# Editing a nanobody against ArdA

ArdA is an antirestriction protein, here from Gammaproteobacteria. The site on it was a largely acidic patch of helices, strands and loops, which also offered tryptophans and arginines.

Target sequence: MPNHDRFECQTAIDSDAILHYEGFPGNMASECHINWAWVEGFRRARDEGFRRARDEGCEEAYRLWVDDTGETDFDTFRDAWWGEADSEEAFAVEFVSDTGLLADVPETVALYFDYEAYARDLFLDSFTFIDGHVFRR

Starting nanobody: EVQLVESGGGVVQPGRSLRLSCAASGFTLSRRRMSWVRQAPGKGLEWIGDIISGGSTSYNPSLKSLVTISRDDSTNTLYLQMNSLRAEDTAIYYCAKGPGRDLDYGALWGKGTLVTVSS

Predicted structure:
């Protein structure tokens, strides 16, 4: 989804300054300009977040989360980071156990539960799996 | 067969220290966010702090100077060290597996261990 806060657009003329920006074909560029104040603000918040992530020993996870979400606030990252898993399915098996999803299901039926399908739904809607890290959306 | 078992509670005098333990089985404790939460008689739940998989800790600002969270990965055990205990620290203390402050979200809880600080 385009982030309109990153660009300020004016009508009337083409500008070479916007021809190669992400999400715009070069020959379809408009009179948009980069909002440098927003870019500086984003850069400062990200740098502060990385400083905190290095101090707290979670820089790799923070980097993956920033790259995926575009967010920078470290406390938001900390709330979103659910930890590590060997796979989406391994996480889903643990998640099913933790929530008690199958607690009231007879064991003979529960043995046929489709963890792969459940994991796919979890990571489509609720979580992101990146390089062994699980983040809440 | 995931379990969290708290221990180390009991009756203690004000001013003393106490270390609570939370033995985890069925999962690798260091790969998850783990929290300590307490509930004083007649009160709501109070978040004490957490430790994330990287080992970083975060604390309730009102308790930060009194508590320390640590873990021993070789024994899969979480600890809560409490110092300078006061009567108001009387509560049931729980360890929890889950996303820190949003404990509604898939958290697994222990049965709790009672700490009574006599006044």
């Amino acid at each position: 989804m385009p982030n309109h806060d990153r660009f300020e657009c004016q009508t009337a003329i083409d500008s070479d300054a916007i021809l190669h920006y992400e999400g715009f074909p070069g020959n379809m560029a408009s009179e948009c300009h980069i909002n440098w104040a927003w870019v500086e603000g984003f850069r400062r918040a990200r740098d502060e977040g990385f400083r905190r992530a290095r101090d707290e020993g979670c820089e790799e996870a923070y980097r993956l989360w920033v790259d995926d979400t575009g967010e920078t606030d470290f406390d938001t990252f900390r709330d979103a980071w659910w930890g590590e898993a060997d796979s989406e399915e391994a996480f889903a098996v643990e998640f099913v156990s933790d929530t008690g999803l199958l607690a009231d299901v007879p064991e003979t039926v529960a043995l046929y539960f489709d963890y792969e399908a459940y994991a796919r739904d979890l990571f489509l809607d609720s979580f992101t799996f990146i390089d062994g890290h699980v983040f809440r959306r | 067969e995931v379990q969290l078992v708290e221990s180390g509670g009991g009756v203690v005098q004000p001013g003393r220290s106490l270390r609570l333990s939370c033995a985890a089985s069925g999962f690798t404790l260091s790969r998850r966010r783990m929290s300590w939460v307490r509930q004083a008689p007649g009160k709501g739940l109070e978040w004490i702090g957490d430790i994330i998989s990287g080992g970083s800790t975060s604390y309730n600002p009102s308790l930060k100077s009194l508590v320390t969270i640590s873990r021993d990965d070789s024994t899969n055990t979480l600890y809560l060290q409490m110092n300078s205990l006061r009567a108001e620290d009387t509560a049931i203390y729980y360890c929890a597996k889950g996303p820190g402050r949003d404990l509604d979200y898939g958290a697994l809880w222990g049965k709790g261990t009672l700490v009574t600080v006599s006044s």

All structures and binding effects here were computed, and would need confirming by experiment. Residues are numbered sequentially along each chain, not by an antibody scheme. Each variant was made from the running best nanobody, and its edits were carried forward only if predicted binding improved.

1. Asp50Gln changed a CDR2 residue that formed a salt bridge with the target's Arg78. Binding was expected to fall sharply relative to the starting design. The variant could not be placed reliably on the target, but losing the negative charge opposite Arg78 was a likely cause.

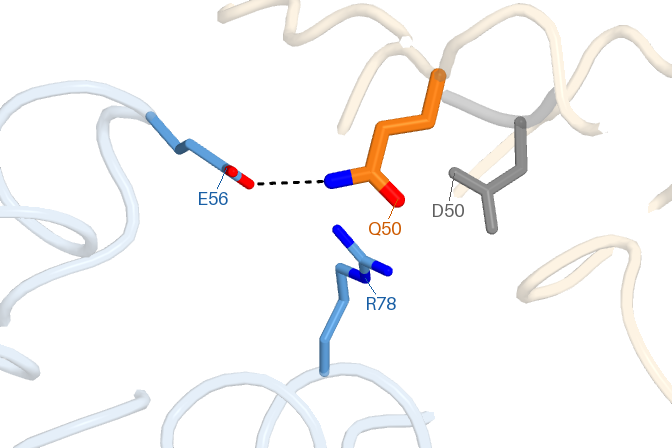
Asp50Gln near the target's Glu56 and Arg78, with the old side chain gray, the new one orange and target residues blue. These views use one predicted model apiece and draw its polar contacts as dashes; only those that persist from model to model count as bonds in the text.

2. Tyr105Ile replaced a CDR3 ring that lay against the target's Trp82 and Arg136 and hydrogen-bonded to the latter. Our model estimated that binding hardly changed, so tyrosine stayed. Isoleucine still packed against both residues, suggesting that the hydrogen bond was dispensable.

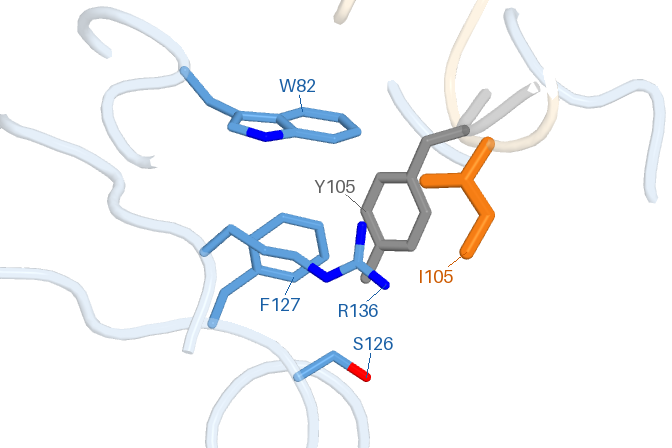
Tyr105Ile with the target's Trp82, Ser126, Phe127 and Arg136.

3. Ile52Val+Ser53Arg altered CDR2, where Ile52 rested on the target's Arg78 and Trp81 and Ser53 grazed its Trp81 and Glu84. After these edits, the binder showed a large loss in predicted affinity. No dependable structure emerged. Reduced packing from valine, crowding from arginine, or both could have been responsible.

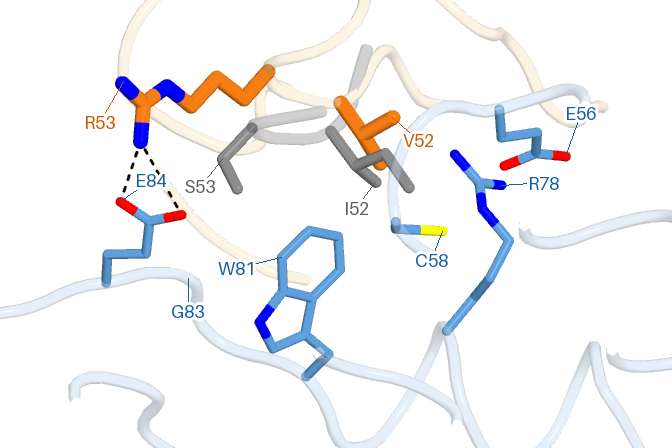
Ile52Val+Ser53Arg with target residues including Arg78, Trp81 and Glu84.

4. Ser58Trp+Lys97Arg changed a CDR2 serine that brushed the target's Arg78 and a CDR3 lysine salt-bridged to its Glu94 and Asp98. The variant showed much poorer modelled binding, and its placement was uncertain. Arginine preserved the charge, so the bulk or shape of either new side chain may have been the problem.

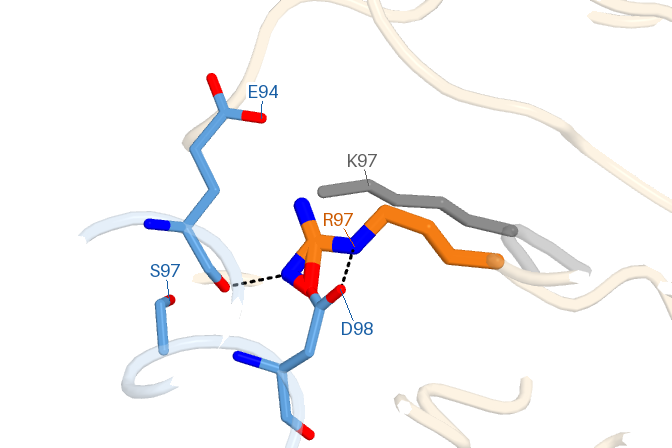
Lys97Arg with the target's Glu94, Ser97 and Asp98.

5. Ile52Asp put an acid in place of the hydrocarbon lying against the target's Arg78 and Trp81. Compared with the running best, it produced far looser predicted binding. Its contacts could not be assigned, but a carboxylate is costly to bury and probably made a poor substitute for nonpolar packing.

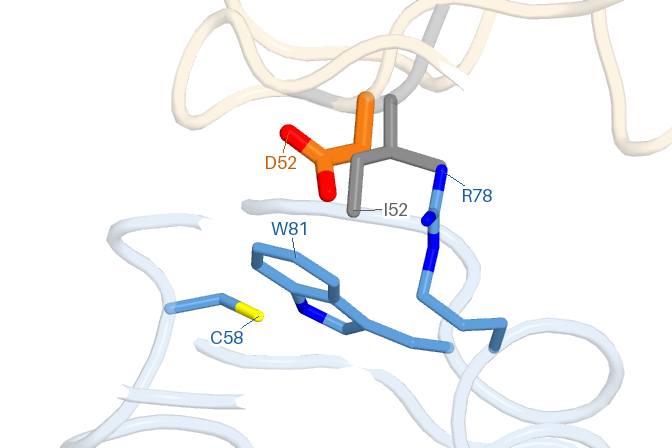
Ile52Asp with the target's Cys58, Arg78 and Trp81.

6. Arg33Asn+Ser56Ile edited two loops. In CDR1, Arg33 hydrogen-bonded to the backbone of the target's Arg78, close to that residue's positive charge. In CDR2, Ser56 bonded to the target's Glu56 and, through its own backbone, to Arg78. The pair weakened the computed interaction and left the binding geometry unclear. Either edit may have cost a hydrogen bond.

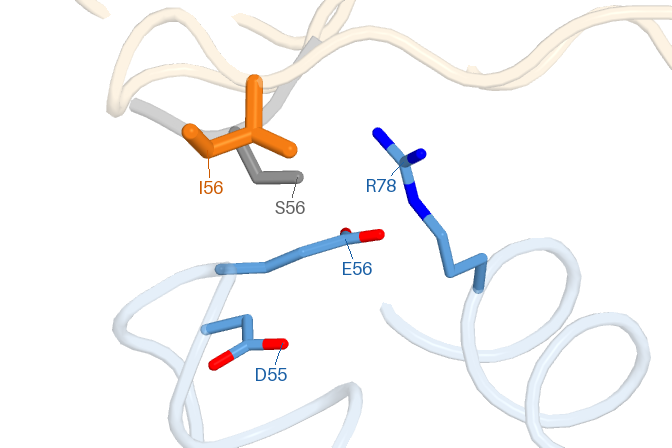
Ser56Ile with the target's Asp55, Glu56 and Arg78.

7. Arg31Tyr replaced a CDR1 arginine that had a salt bridge to the target's Asp86 and a backbone hydrogen bond with its Glu84. Binding was expected to decrease. The model settled on no clear arrangement, though a neutral ring plausibly suited this acidic stretch less well than a positive charge.

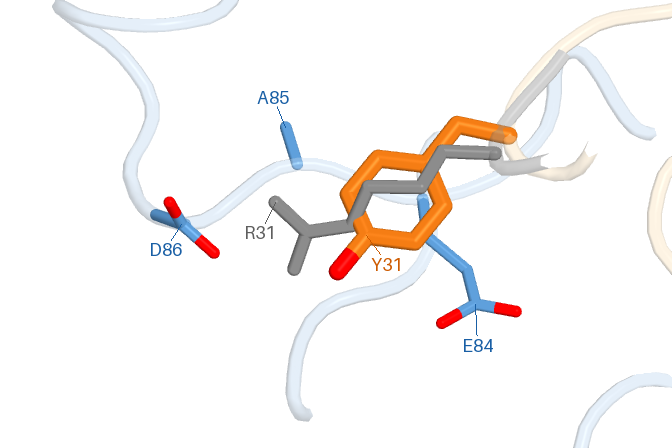
Arg31Tyr with the target's Glu84, Ala85 and Asp86.

8. Ala107Gly trimmed a CDR3 residue that only just reached the target's Asp98. Our model estimated that it boosted binding, and it became the running best. Glycine's contact remained marginal. Elsewhere, the binder's Asp102 gained a salt bridge to the target's Arg136, and its Arg33 no longer sat near the charge of the target's Arg78, although its Arg31 lost the bonds to Glu84 and Asp86. Glycine's flexibility may have let the loop settle differently.

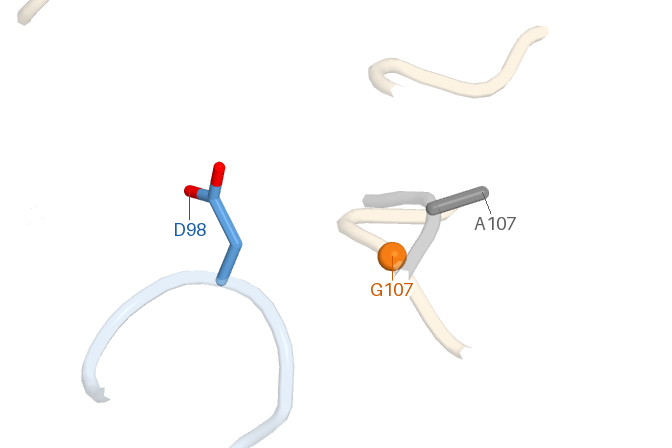
Ala107Gly beside the target's Asp98.

9. Pro99Val changed a CDR3 residue with no lasting target contact. Afterwards, predicted affinity was roughly level with the running best, and proline was retained. Valine did not engage the target either, which probably explained the tolerance.

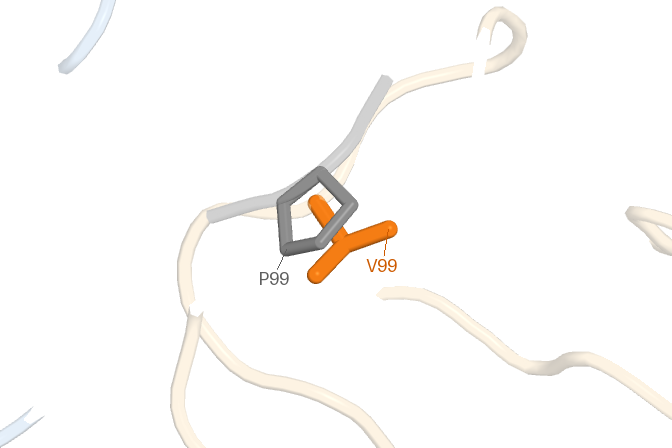
Pro99Val, with no target residue close enough to draw.

10. Arg32Tyr replaced a CDR1 arginine that salt-bridged to the target's Glu94 and hydrogen-bonded to the backbone of its Glu84. The variant showed much poorer computed binding. Tyrosine made a hydrogen bond to Glu94, and the binder's Arg31 regained its bridge to the target's Asp86. These contacts and some new CDR3 packing apparently did not compensate for the arginine in this design.

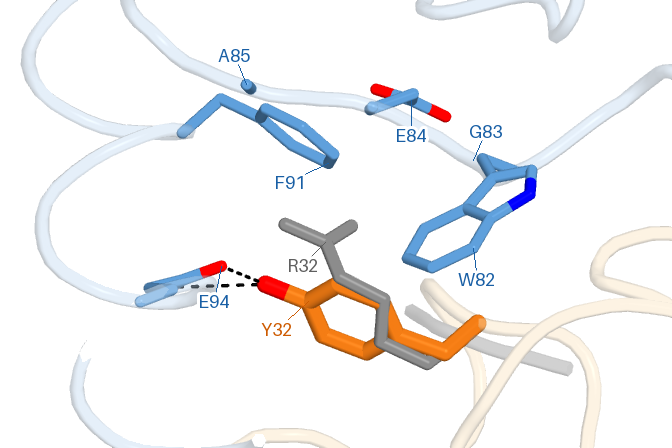
Arg32Tyr with target residues including Glu84, Phe91 and Glu94.

11. Gly55Ser+Arg101Pro changed a CDR2 glycine with no consistent contact and a CDR3 arginine salt-bridged to the target's Asp79. Together they produced tighter predicted binding and joined Ala107Gly in the running best. Ser55 hydrogen-bonded to the backbone of the target's Glu56 through both its backbone and side chain, while Pro101 made no steady contact. The binder's Arg31 re-engaged the target's Glu84 and Asp86, though its Asp102 lost the Arg136 bridge. The serine's bonds or a stiffer CDR3 could have helped, but neither edit was tried alone.

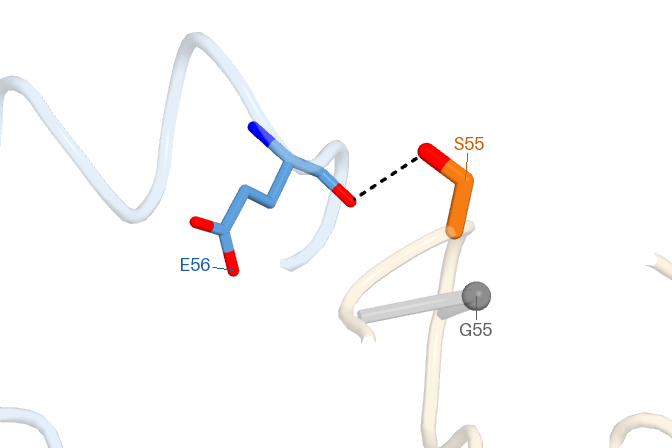
Gly55Ser beside the target's Glu56.

12. Arg33Asn+Asp50Glu altered the arginine bonded to the backbones of the target's Arg78 and Trp81, and the aspartate paired with Arg78's charge. The edits greatly weakened the modelled interaction, leaving no trustworthy structure. Asparagine may have been too short to reach the backbone, or glutamate too long for the salt bridge.

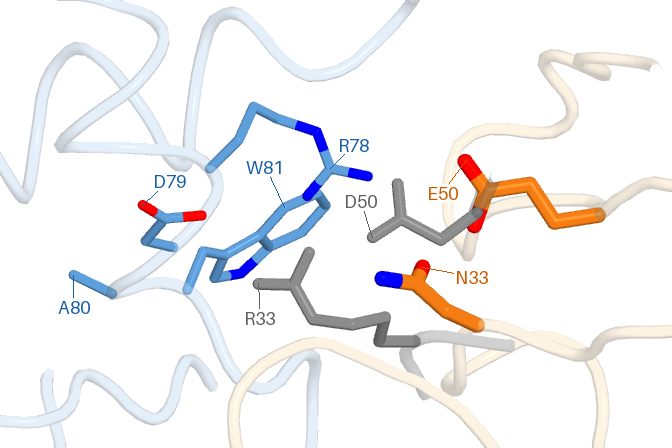
Arg33Asn+Asp50Glu with the target's Arg78, Asp79, Ala80 and Trp81.

13. Ile51Val shortened a CDR2 residue in glancing contact with the target's Arg78. Binding was expected to drop relative to the running best. Valine touched Arg78 just as lightly, so the contacts did not explain the loss.

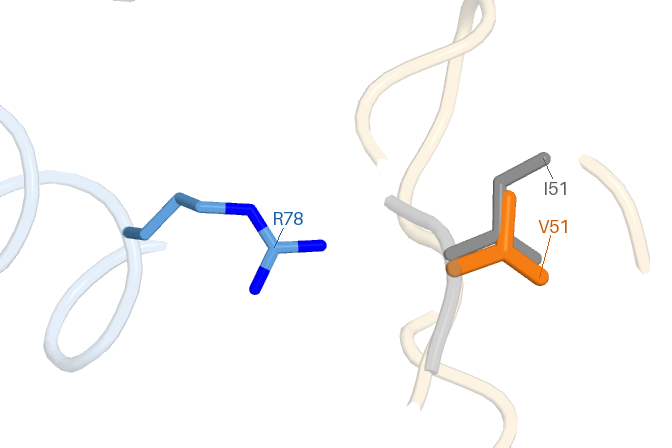
Ile51Val near the target's Arg78.

14. Arg33His+Thr57Tyr replaced the arginine bonded to the target's Arg78 and Trp81 backbones, and a CDR2 threonine that skimmed its Glu56 and Arg78. Our model estimated little change in binding, and neither edit was kept. Histidine preserved those bonds and added packing and a backbone bond with the target's Trp82, while tyrosine stayed peripheral. Contacts lost by the binder's Ile52 and Ser55 may have offset any gain.

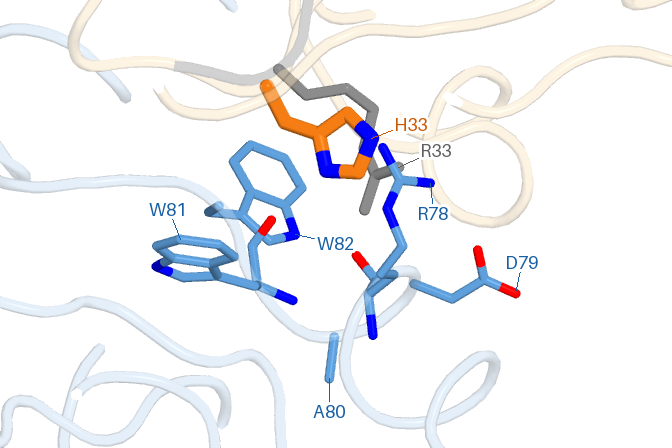
Arg33His with target residues Arg78 through Trp82.

15. Ser56Asp placed a charge where serine hydrogen-bonded to the target's Glu56 and Arg78. After this edit, the binder showed a steep loss in predicted affinity. Aspartate formed a salt bridge with Arg78 but sat close to the negative Glu56, and the binder's Ser55 lost its backbone-to-backbone bond there. Repulsion probably outweighed the new attraction.

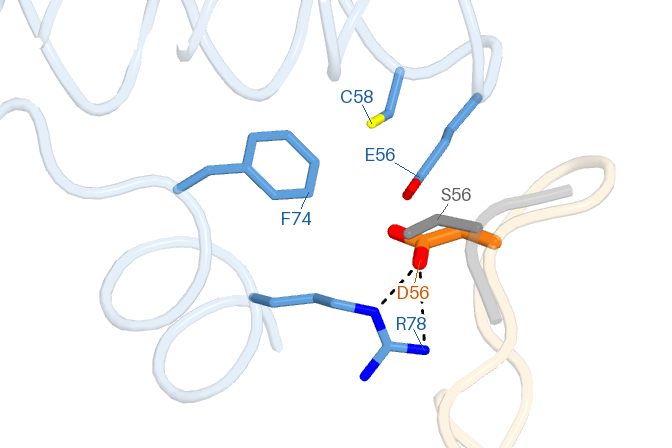
Ser56Asp with the target's Glu56, Cys58, Phe74 and Arg78.

16. Ile52Leu moved the branch point of the side chain nestled against the target's Arg78 and Trp81. The variant showed poorer modelled binding. Leucine touched the same residues, but the binder's Arg33 lost its bond to the Trp81 backbone. Shape therefore seemed to matter here alongside hydrophobicity.

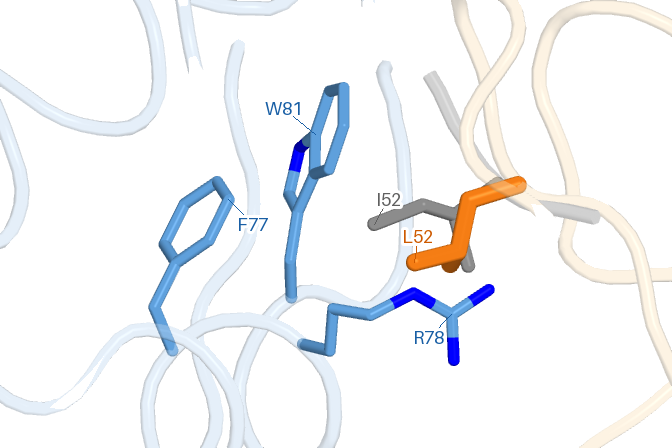
Ile52Leu with the target's Phe77, Arg78 and Trp81.

17. Arg32Tyr was tried again, now alongside Gly55Ser+Arg101Pro, with the arginine still bonded to the target's Glu94 and the backbone of its Glu84. It produced tighter predicted binding than the running best and was kept. Tyrosine again hydrogen-bonded to Glu94, which lost its salt bridge with the binder's Lys97. The binder's Arg31 added a bridge to the target's Glu84, and its Arg33 gained bonds to the target's Asp79 and Trp82 backbones. The contrast with variant 10 suggested that the intervening edits changed how CDR1 could accommodate the ring.

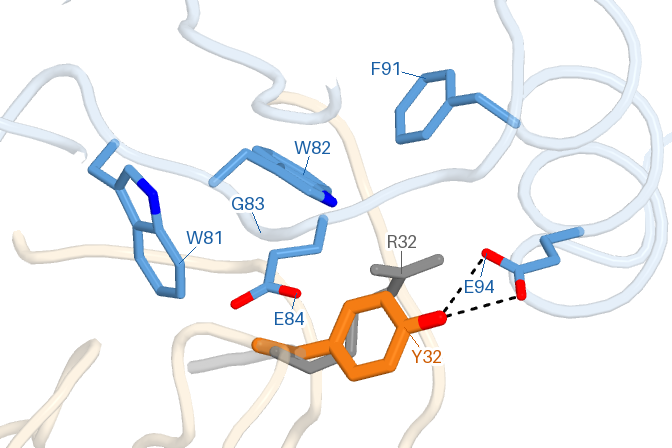
Arg32Tyr with target residues including Trp82, Glu84, Phe91 and Glu94.

The best design overall was variant 17, carrying Arg32Tyr+Gly55Ser+Arg101Pro+Ala107Gly. Its predicted binding was far better than that of the start, and its interface was modelled with confidence.

Final nanobody: EVQLVESGGGVVQPGRSLRLSCAASGFTLSRYRMSWVRQAPGKGLEWIGDIISGSSTSYNPSLKSLVTISRDDSTNTLYLQMNSLRAEDTAIYYCAKGPGPDLDYGGLWGKGTLVTVSS

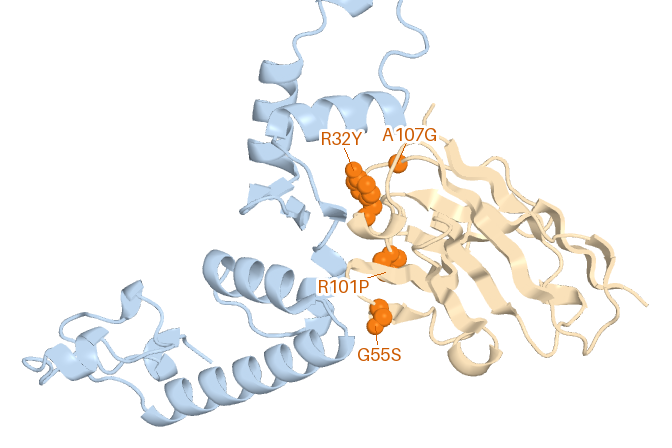
The final complex, with the target pale blue, the binder pale orange and side chains that differ from the start as orange spheres.

The predictions favored a binder that fitted closely around the target's Arg78. That meant aspartate at binder position 50 for the salt bridge, isoleucine at 52 against Arg78 and Trp81, and small, neutral hydrogen-bonding residues at 55 and 56 beside the target's Glu56. Positive side chains at binder positions 31 and 97 met the target's Glu84, Asp86 and Asp98, while arginine or histidine at 33 could bond to its backbone. Tyrosine or isoleucine served for packing at 105, and glycine was preferred to alanine at 107.

The predictions argued against glutamine at binder position 50, aspartate at 52 or 56, tyrosine at 31, and even conservative swaps of Ile51 or Ile52. Tyrosine at 32 was favored only once Gly55Ser+Arg101Pro was present, so its value depended on the rest of the binder.